The target is a bacterial cyclic nucleotide-binding domain-containing protein.

Target sequence: MRYLSHAVLHAGQVYRQSLVAIVDGKVEVSRFDREEHSTVFVSGLVAVVADNRVTNVNIGQLDRIVKTAPLVETAILRAMRYMKGRSLFVNAGDVPRLIVLQR

Starting minibinder sequence: MEEELYKEALELIEEILKNDKDPEEAEAIAKNLTKHAKRSMKSNYPESERIDDLKFMILFLRKRIESNQ

None of these binders has been made or tested, so every structure and binding effect here is a prediction.

In the first candidate, the binder substitutions p.Leu33Tyr and p.Arg39Tyr are predicted to render it far less sticky toward the target. Both sit on the binder's second helix, where Leu33 rests against the target's Phe41 and Arg39 hydrogen-bonds to the backbone of the target's Arg103. With the tyrosines in place, no reliable binding arrangement emerges. Crowding at position 33 and the loss of a flexible donor at position 39 are both plausible causes. The starting sequence remains the working design.

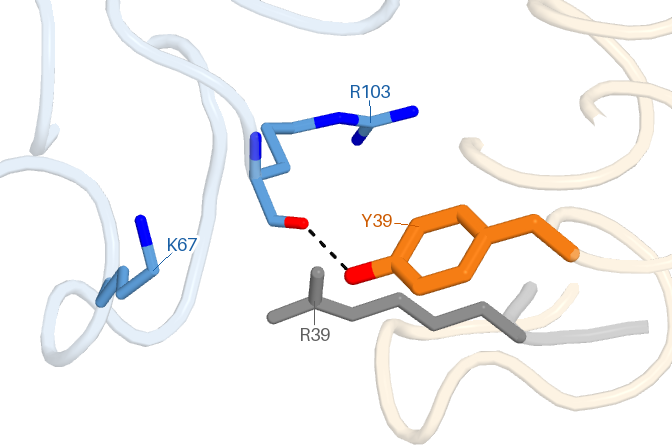
The p.Arg39Tyr site with target Lys67 and Arg103, colored as in all close-ups: old side chain gray, new one orange, target residues blue. In every panel, a dashed line is a polar contact in that particular model; the discussion ignores those that don't recur across predictions.

What p.Glu25Arg and p.Arg39Phe produce together is weaker predicted binding. The binder's Glu25, also on the second helix, lies near the like-charged target Glu35 and hydrogen-bonds to the backbone of target Ser38. Arginine removes that charge conflict and bonds to the backbone of target Thr39 instead. Meanwhile, Phe39 leans on target Arg103 without the old hydrogen bond, and the binder's Asn32 loses its bond to the backbone of target Phe41. These backbone bonds may be worth more than the charge relief. Neither substitution is kept.

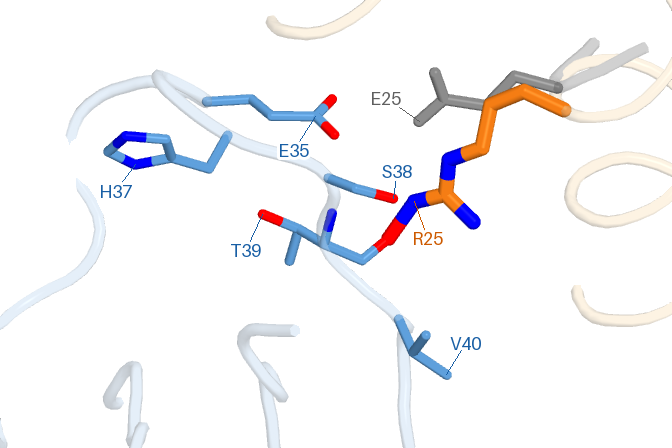
The p.Glu25Arg site with target Glu35, His37, Ser38, Thr39 and Val40.

Per the model, p.Phe56Met probably lowers affinity for the target. Phe56, on the binder's third helix, nestles among the target's Leu4, Ser5, His6, Gln17 and Phe41. Methionine keeps most of these neighbors but loses Ser5. Elsewhere, binder Phe60 parts from target Phe41, while binder Lys63 picks up target Asp33. A slim, flexible chain likely fills this site less well than a flat ring, and the working design keeps its phenylalanine.

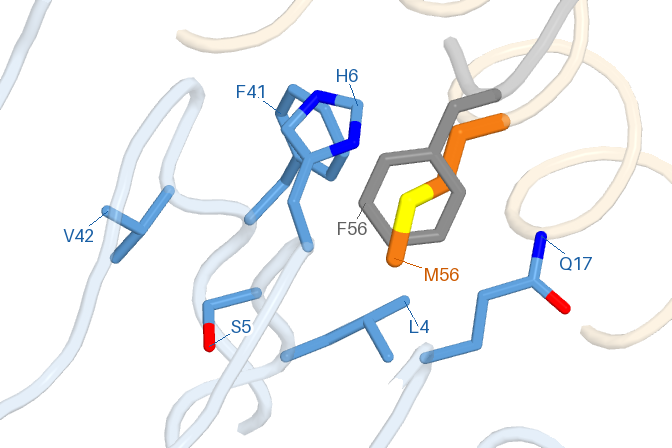
The p.Phe56Met site among target Leu4, Ser5, His6, Gln17, Phe41 and Val42.

As long as p.Glu49Asp and p.Ser67Asp are included, the binder is expected to underperform the working design. Both are on the third helix. Glu49 lies against target Leu71 and Val72, hydrogen-bonds to the Val72 backbone and forms a salt bridge with target Arg103, and the shorter aspartate preserves all of this. Position 67 goes from grazing target Glu35 to grazing both Arg34 and Glu35. The binder even gains contacts, from Tyr45 to the backbone of target Lys67 and from Phe60 to target Phe32. The contacts do not explain the decline, and the pair is dropped.

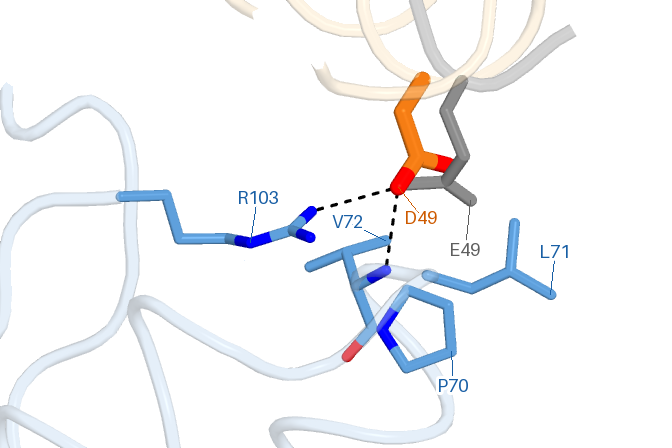
The p.Glu49Asp site with target Pro70, Leu71, Val72 and Arg103.

As for p.Phe56Trp, this candidate is predicted to bind far more loosely. Where phenylalanine fits between target residues including Leu4, His6 and Phe41, tryptophan leaves the binder with no dependable placement, and it is discarded. Taken with the methionine result, this suggests a site that selects for shape, with too little room for a double ring.

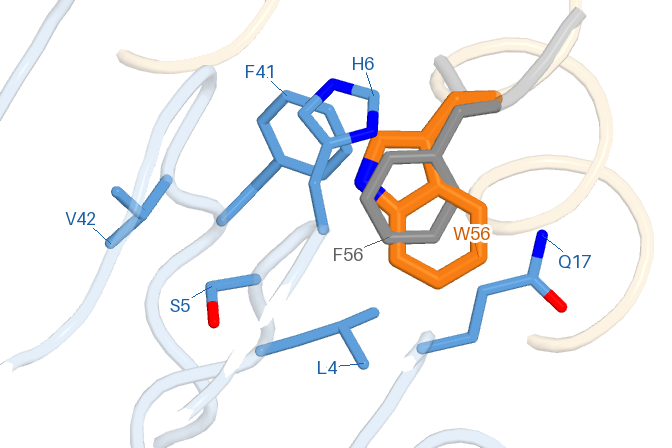
The p.Phe56Trp site among target Leu4, Ser5, His6, Gln17, Phe41 and Val42.

If p.Tyr45Arg and p.Arg64Glu are tested together, the prediction is that they will come out far behind the working design. Tyr45, in a binder loop, lies against target Pro70 and Arg103. Arg64, on the third helix, forms a salt bridge with target Glu35 and a hydrogen bond with target His37. The new complex is too uncertain to read, but each substitution would bring like charges together: arginine beside Arg103, glutamate beside Glu35. Either could be responsible, and both are left out.

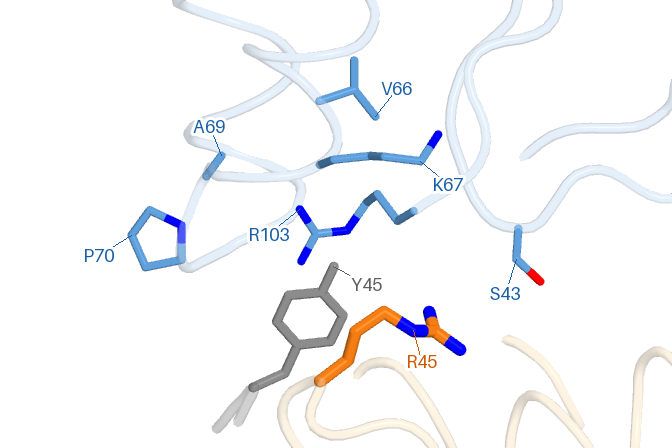
The p.Tyr45Arg site with nearby target residues, including Lys67, Pro70 and Arg103.

In the model, p.Leu59Gln with p.Phe60Leu renders the binder much less sticky toward the target. On the third helix, Leu59 covers target Phe32, while Phe60 spreads over target Leu4, Glu35, Thr39 and Phe41. The candidate has no trustworthy docked position. Making one side chain polar and shrinking its neighbor plausibly erodes a shared hydrophobic patch, so the working design stays as it is.

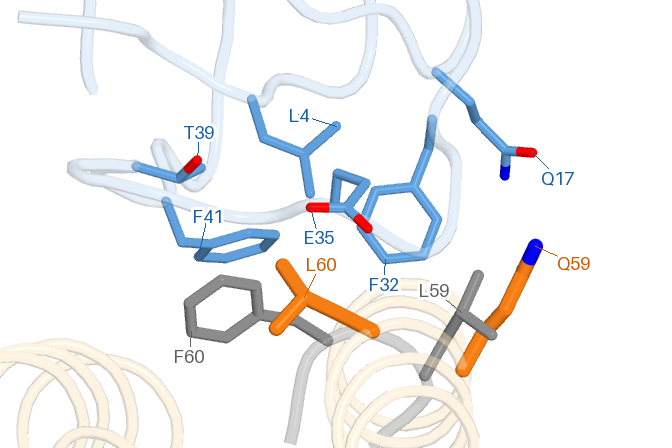
The p.Leu59Gln and p.Phe60Leu sites with target Leu4, Gln17, Phe32, Glu35, Thr39 and Phe41.

What p.Leu33Trp and p.Phe56Trp produce is much weaker computed binding. The original leucine and phenylalanine reach target Phe41 from different helices, and with both enlarged the model cannot settle on a complex. Since p.Phe56Trp is already very damaging alone, this rejected candidate says little about what position 33 tolerates.

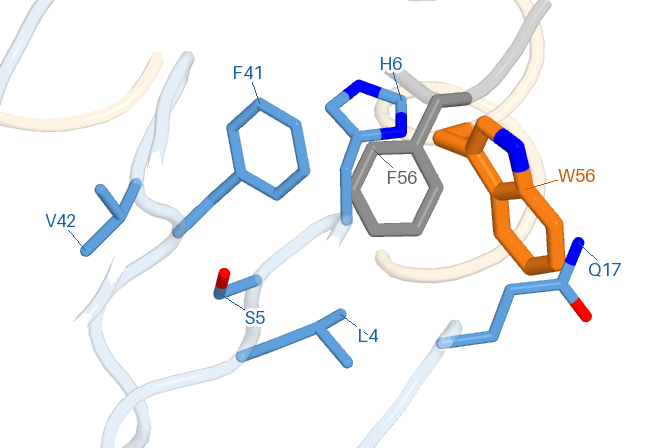
The p.Phe56Trp site in this pair, with target Leu4, Ser5, His6, Gln17, Phe41 and Val42.

According to the model, p.Glu25Thr with p.Arg64Thr probably lowers affinity sharply. Binder Glu25 and Arg64 hold the same target loop, the former at Ser38 and the latter at Glu35 and His37. No clear binding geometry is found for the threonines. Short and uncharged, threonine cannot replace arginine's salt bridge, and its branched side chain is less comfortable in a helix, either of which may contribute. The pair goes no further.

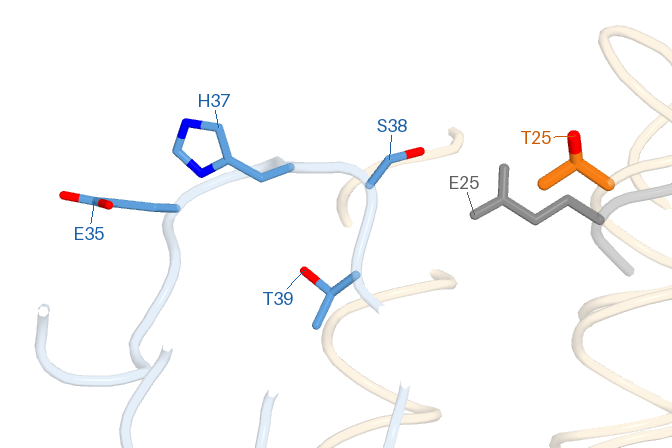
The p.Glu25Thr site with target Glu35, His37, Ser38 and Thr39.

With p.Arg39Tyr and p.Pro46Asp included, the binder is predicted to underperform the working design by a wide margin. Arg39 normally bonds to the backbone of target Arg103, and the loop residue Pro46 sits against target Leu71. The replacements cannot be placed reliably and are not kept. Aspartate would put a charge beside a hydrophobic side chain and might loosen the loop. Both candidates carrying p.Arg39Tyr fare badly, though neither isolates it.

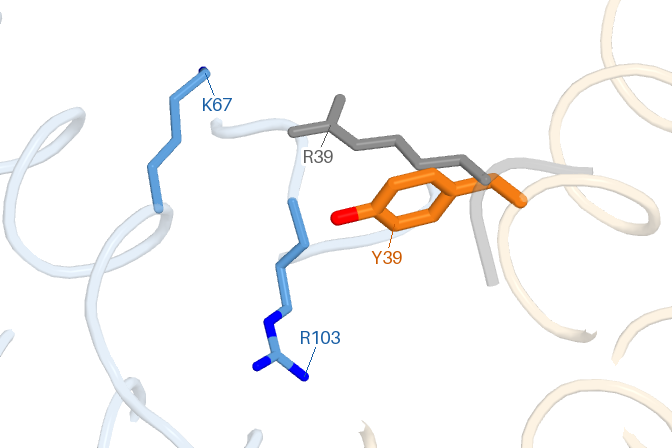
The p.Arg39Tyr site in this pair, with target Lys67 and Arg103.

Turning to p.Phe60His, the modelled binder holds the target more loosely. Histidine still meets target Leu4 and Glu35 and adds a hydrogen bond to Glu35, while binder Lys63 gains contact with target Asp33. However, the smaller, more polar ring gives up phenylalanine's contacts with target Thr39 and Phe41. The new bond apparently does not repay the lost nonpolar coverage, and Phe60 stays.

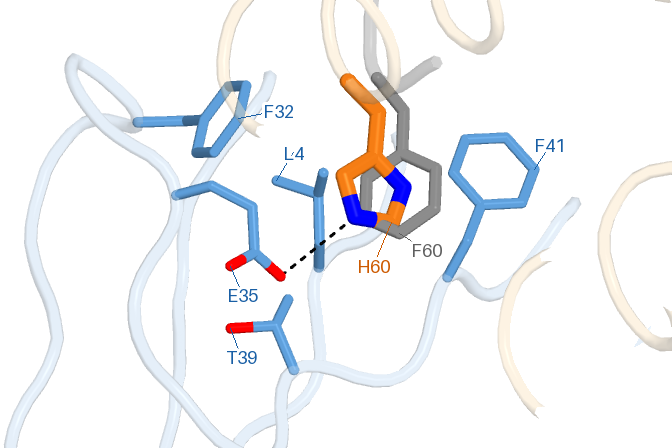
The p.Phe60His site with target Leu4, Phe32, Glu35, Thr39 and Phe41.

Put to the test, p.Glu25Asn with p.Asn32Ser is expected to finish behind the working design. Asn25 escapes the like charge of target Glu35, but loses the Ser38 backbone bond and only brushes target His37. Ser32, further along the second helix, makes no lasting contact, perhaps because it is too short to reach the target's Phe41 backbone as asparagine does. Binder His36 also slips off Phe41. Lost backbone bonds are again a likely cost, and the candidate is set aside.

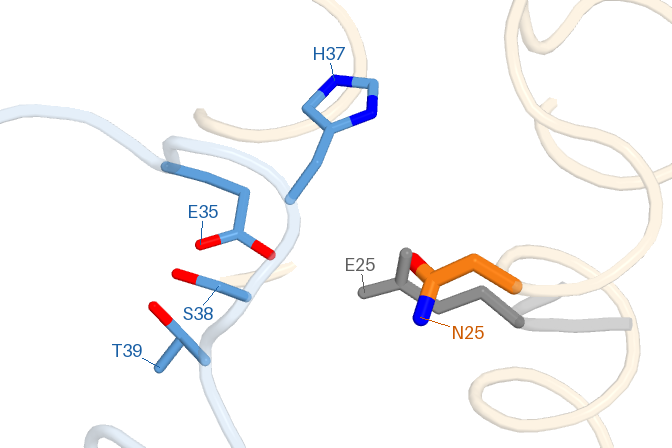
The p.Glu25Asn site with target Glu35, His37, Ser38 and Thr39.

In this prediction, p.Glu25Gln and p.Pro46Asn leave the binder less sticky toward the target. Glutamine has glutamate's length without its charge, yet it merely skims target His37, Ser38 and Thr39, with no backbone bond. Asn46 retains only a faint touch on target Leu71, where proline sat snugly. Either loss could matter, and neither substitution is carried forward.

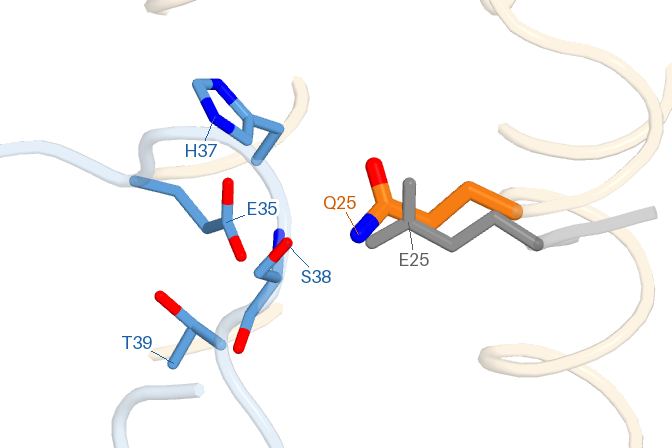
The p.Glu25Gln site with target Glu35, His37, Ser38 and Thr39.

What p.Lys35Ser and p.Asp52Asn produce is tighter predicted binding. Binder position 35, on the second helix, has no stable contact with the target before or after. Position 52, on the third, goes from no stable contact to lightly touching target His6 and Val72. Removing a charge at the rim of the interface might make that surface easier to bury, but such faint contacts do not establish a cause. Both substitutions enter the working design.

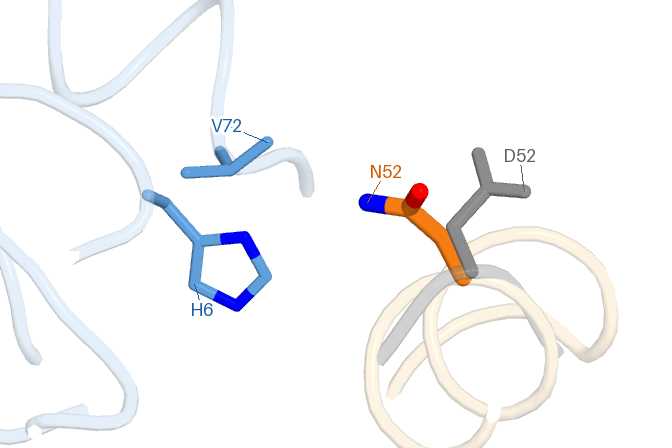
The p.Asp52Asn site with target His6 and Val72.

Per the model, adding p.Asn32Ile and p.Lys63Arg probably cuts affinity severely. In the updated working design, Asn32 bonds to the backbone of target Phe41, and Lys63, on the third helix, lies along target Phe32 and Asp33. The candidate yields no convincing complex. Isoleucine's side chain cannot hydrogen-bond, and arginine's broad tip may fit differently from lysine's, but their effects cannot be separated. Both are dropped.

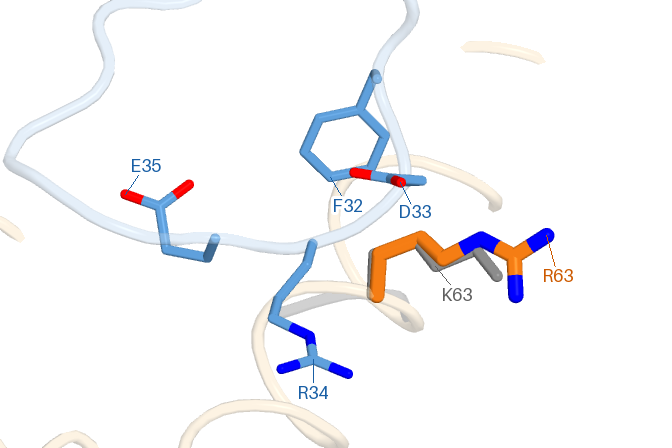
The p.Lys63Arg site with target Phe32, Asp33, Arg34 and Glu35.

As long as it carries p.Asn32Gln, the binder is expected to fall far short of the working design. Glutamine keeps the hydrogen bond to the target's Phe41 backbone, and binder His36 even gains one to target Ser43, so the contacts do not account for the drop. One possibility is that the extra methylene group allows the bond only with strain. Asn32 is retained.

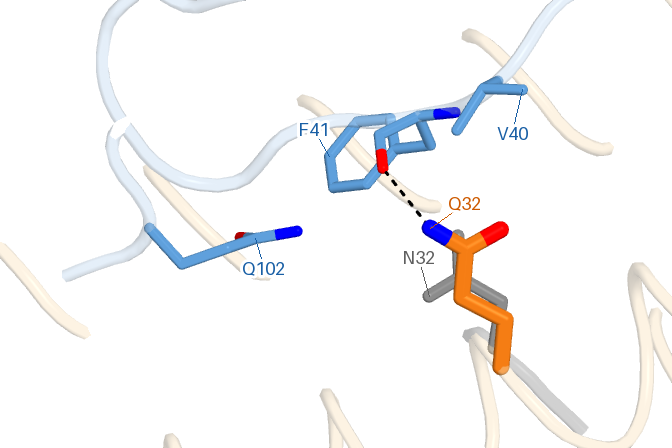
The p.Asn32Gln site with target Val40, Phe41 and Gln102.

As for p.Tyr45Trp, the binder is predicted to grip the target more tightly. In the working design, this loop tyrosine rests against target Arg103, and tryptophan keeps the same partner. Its larger, electron-rich ring may offer a better surface for the positively charged arginine, a reading that also fits the poor showing of the pair containing p.Tyr45Arg. Trp45 joins the working design.

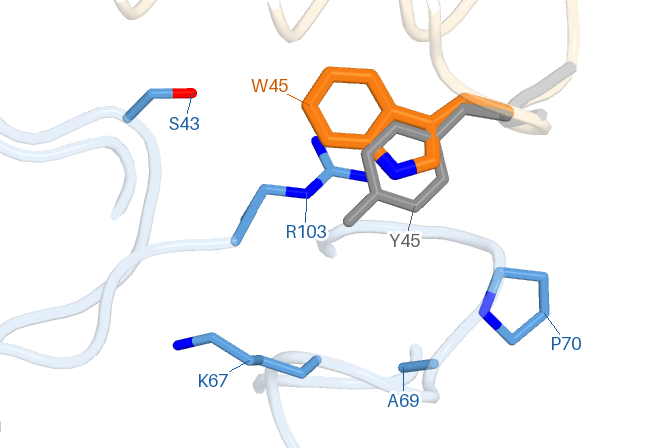
The p.Tyr45Trp site with target Ser43, Lys67, Ala69, Pro70 and Arg103.

If p.Glu25Asp and p.His36Ala are tested together, the model expects them to come out far ahead of the working design. Asp25 preserves the bond to the target's Ser38 backbone, despite lying near the like-charged target Glu35. On the same helix, His36 touches target Phe41, Ser43 and Gln102, whereas alanine touches only Phe41. The surroundings shift too. Binder Asp22 now rests on target His37 and hydrogen-bonds to it, and binder Asn32 settles against Phe41, while binder Pro46 and Phe60 lose contact with target Leu71 and Phe41, respectively. The shorter side chains may let the second helix seat more closely, though neither can be credited alone. Both are kept.

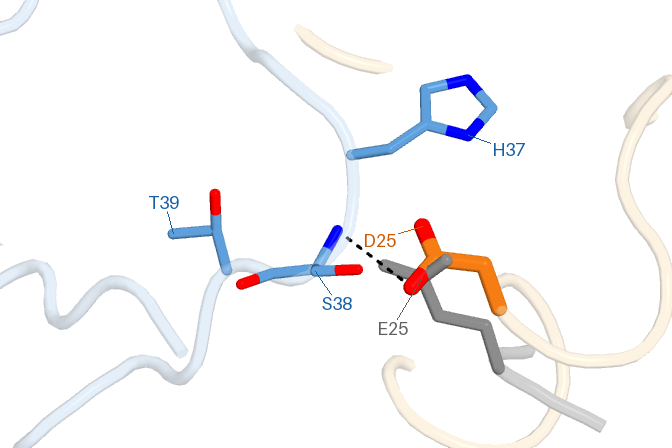
The p.Glu25Asp site with target His37, Ser38 and Thr39.

That candidate is the best design overall. It carries p.Glu25Asp, p.Lys35Ser, p.His36Ala, p.Tyr45Trp and p.Asp52Asn, has a confidently modelled interface, and is predicted to bind far better than the starting minibinder.

Final sequence: MEEELYKEALELIEEILKNDKDPEDAEAIAKNLTSAAKRSMKSNWPESERINDLKFMILFLRKRIESNQ

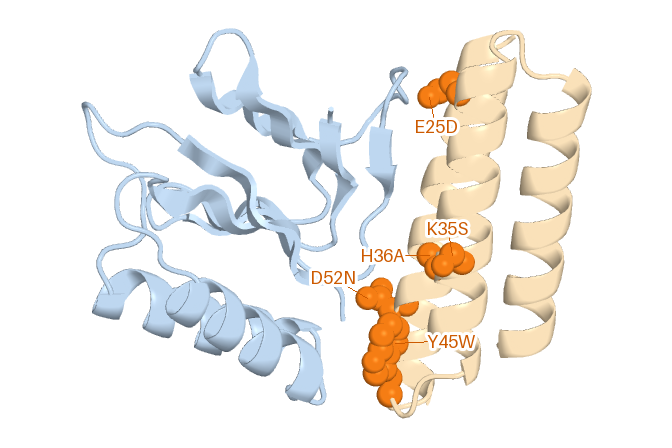
The whole final complex, with the target in pale blue, the binder in pale orange and the side chains that differ from the start as orange spheres.

For this target, the predictions favor a hydrophobic center with carefully sized side chains. Binder position 56 prefers phenylalanine to methionine or tryptophan in the site formed by target Leu4, Ser5, His6, Gln17 and Phe41. Position 60 prefers phenylalanine to histidine over target Leu4, Phe32, Glu35 and Thr39. Around them, binder Leu33, Ala36 and Met57 meet target Phe41, while Leu59 and Lys63 cover target Phe32. A larger aromatic is favored at binder position 45, where tryptophan lies against target Arg103.

Around that center, the predictions favor polar side chains with the reach to bond to the target's backbone: binder Asn32 to Phe41, Glu49 to Val72, and an acid at position 25 to Ser38, at its best as aspartate alongside the small Ala36. Binder Glu49 and Arg64 supply opposite charges for target Arg103 and Glu35. Binder Asp53 bonds to target His6 and Ser43, and Asp22 to target His37, although these two, like Met57, are never varied. The neutral binder pair Ser35 and Asn52 is also favored, for reasons the contacts leave open.

The clearest things to avoid are resizing Phe56, putting histidine at position 60 and lengthening Asn32, since each lowers predicted affinity on its own. Paired substitutions also caution against bulky rings at binder positions 33 and 39, replacing Pro46 or Arg64, and removing the acid at position 25 to relieve an apparent charge conflict.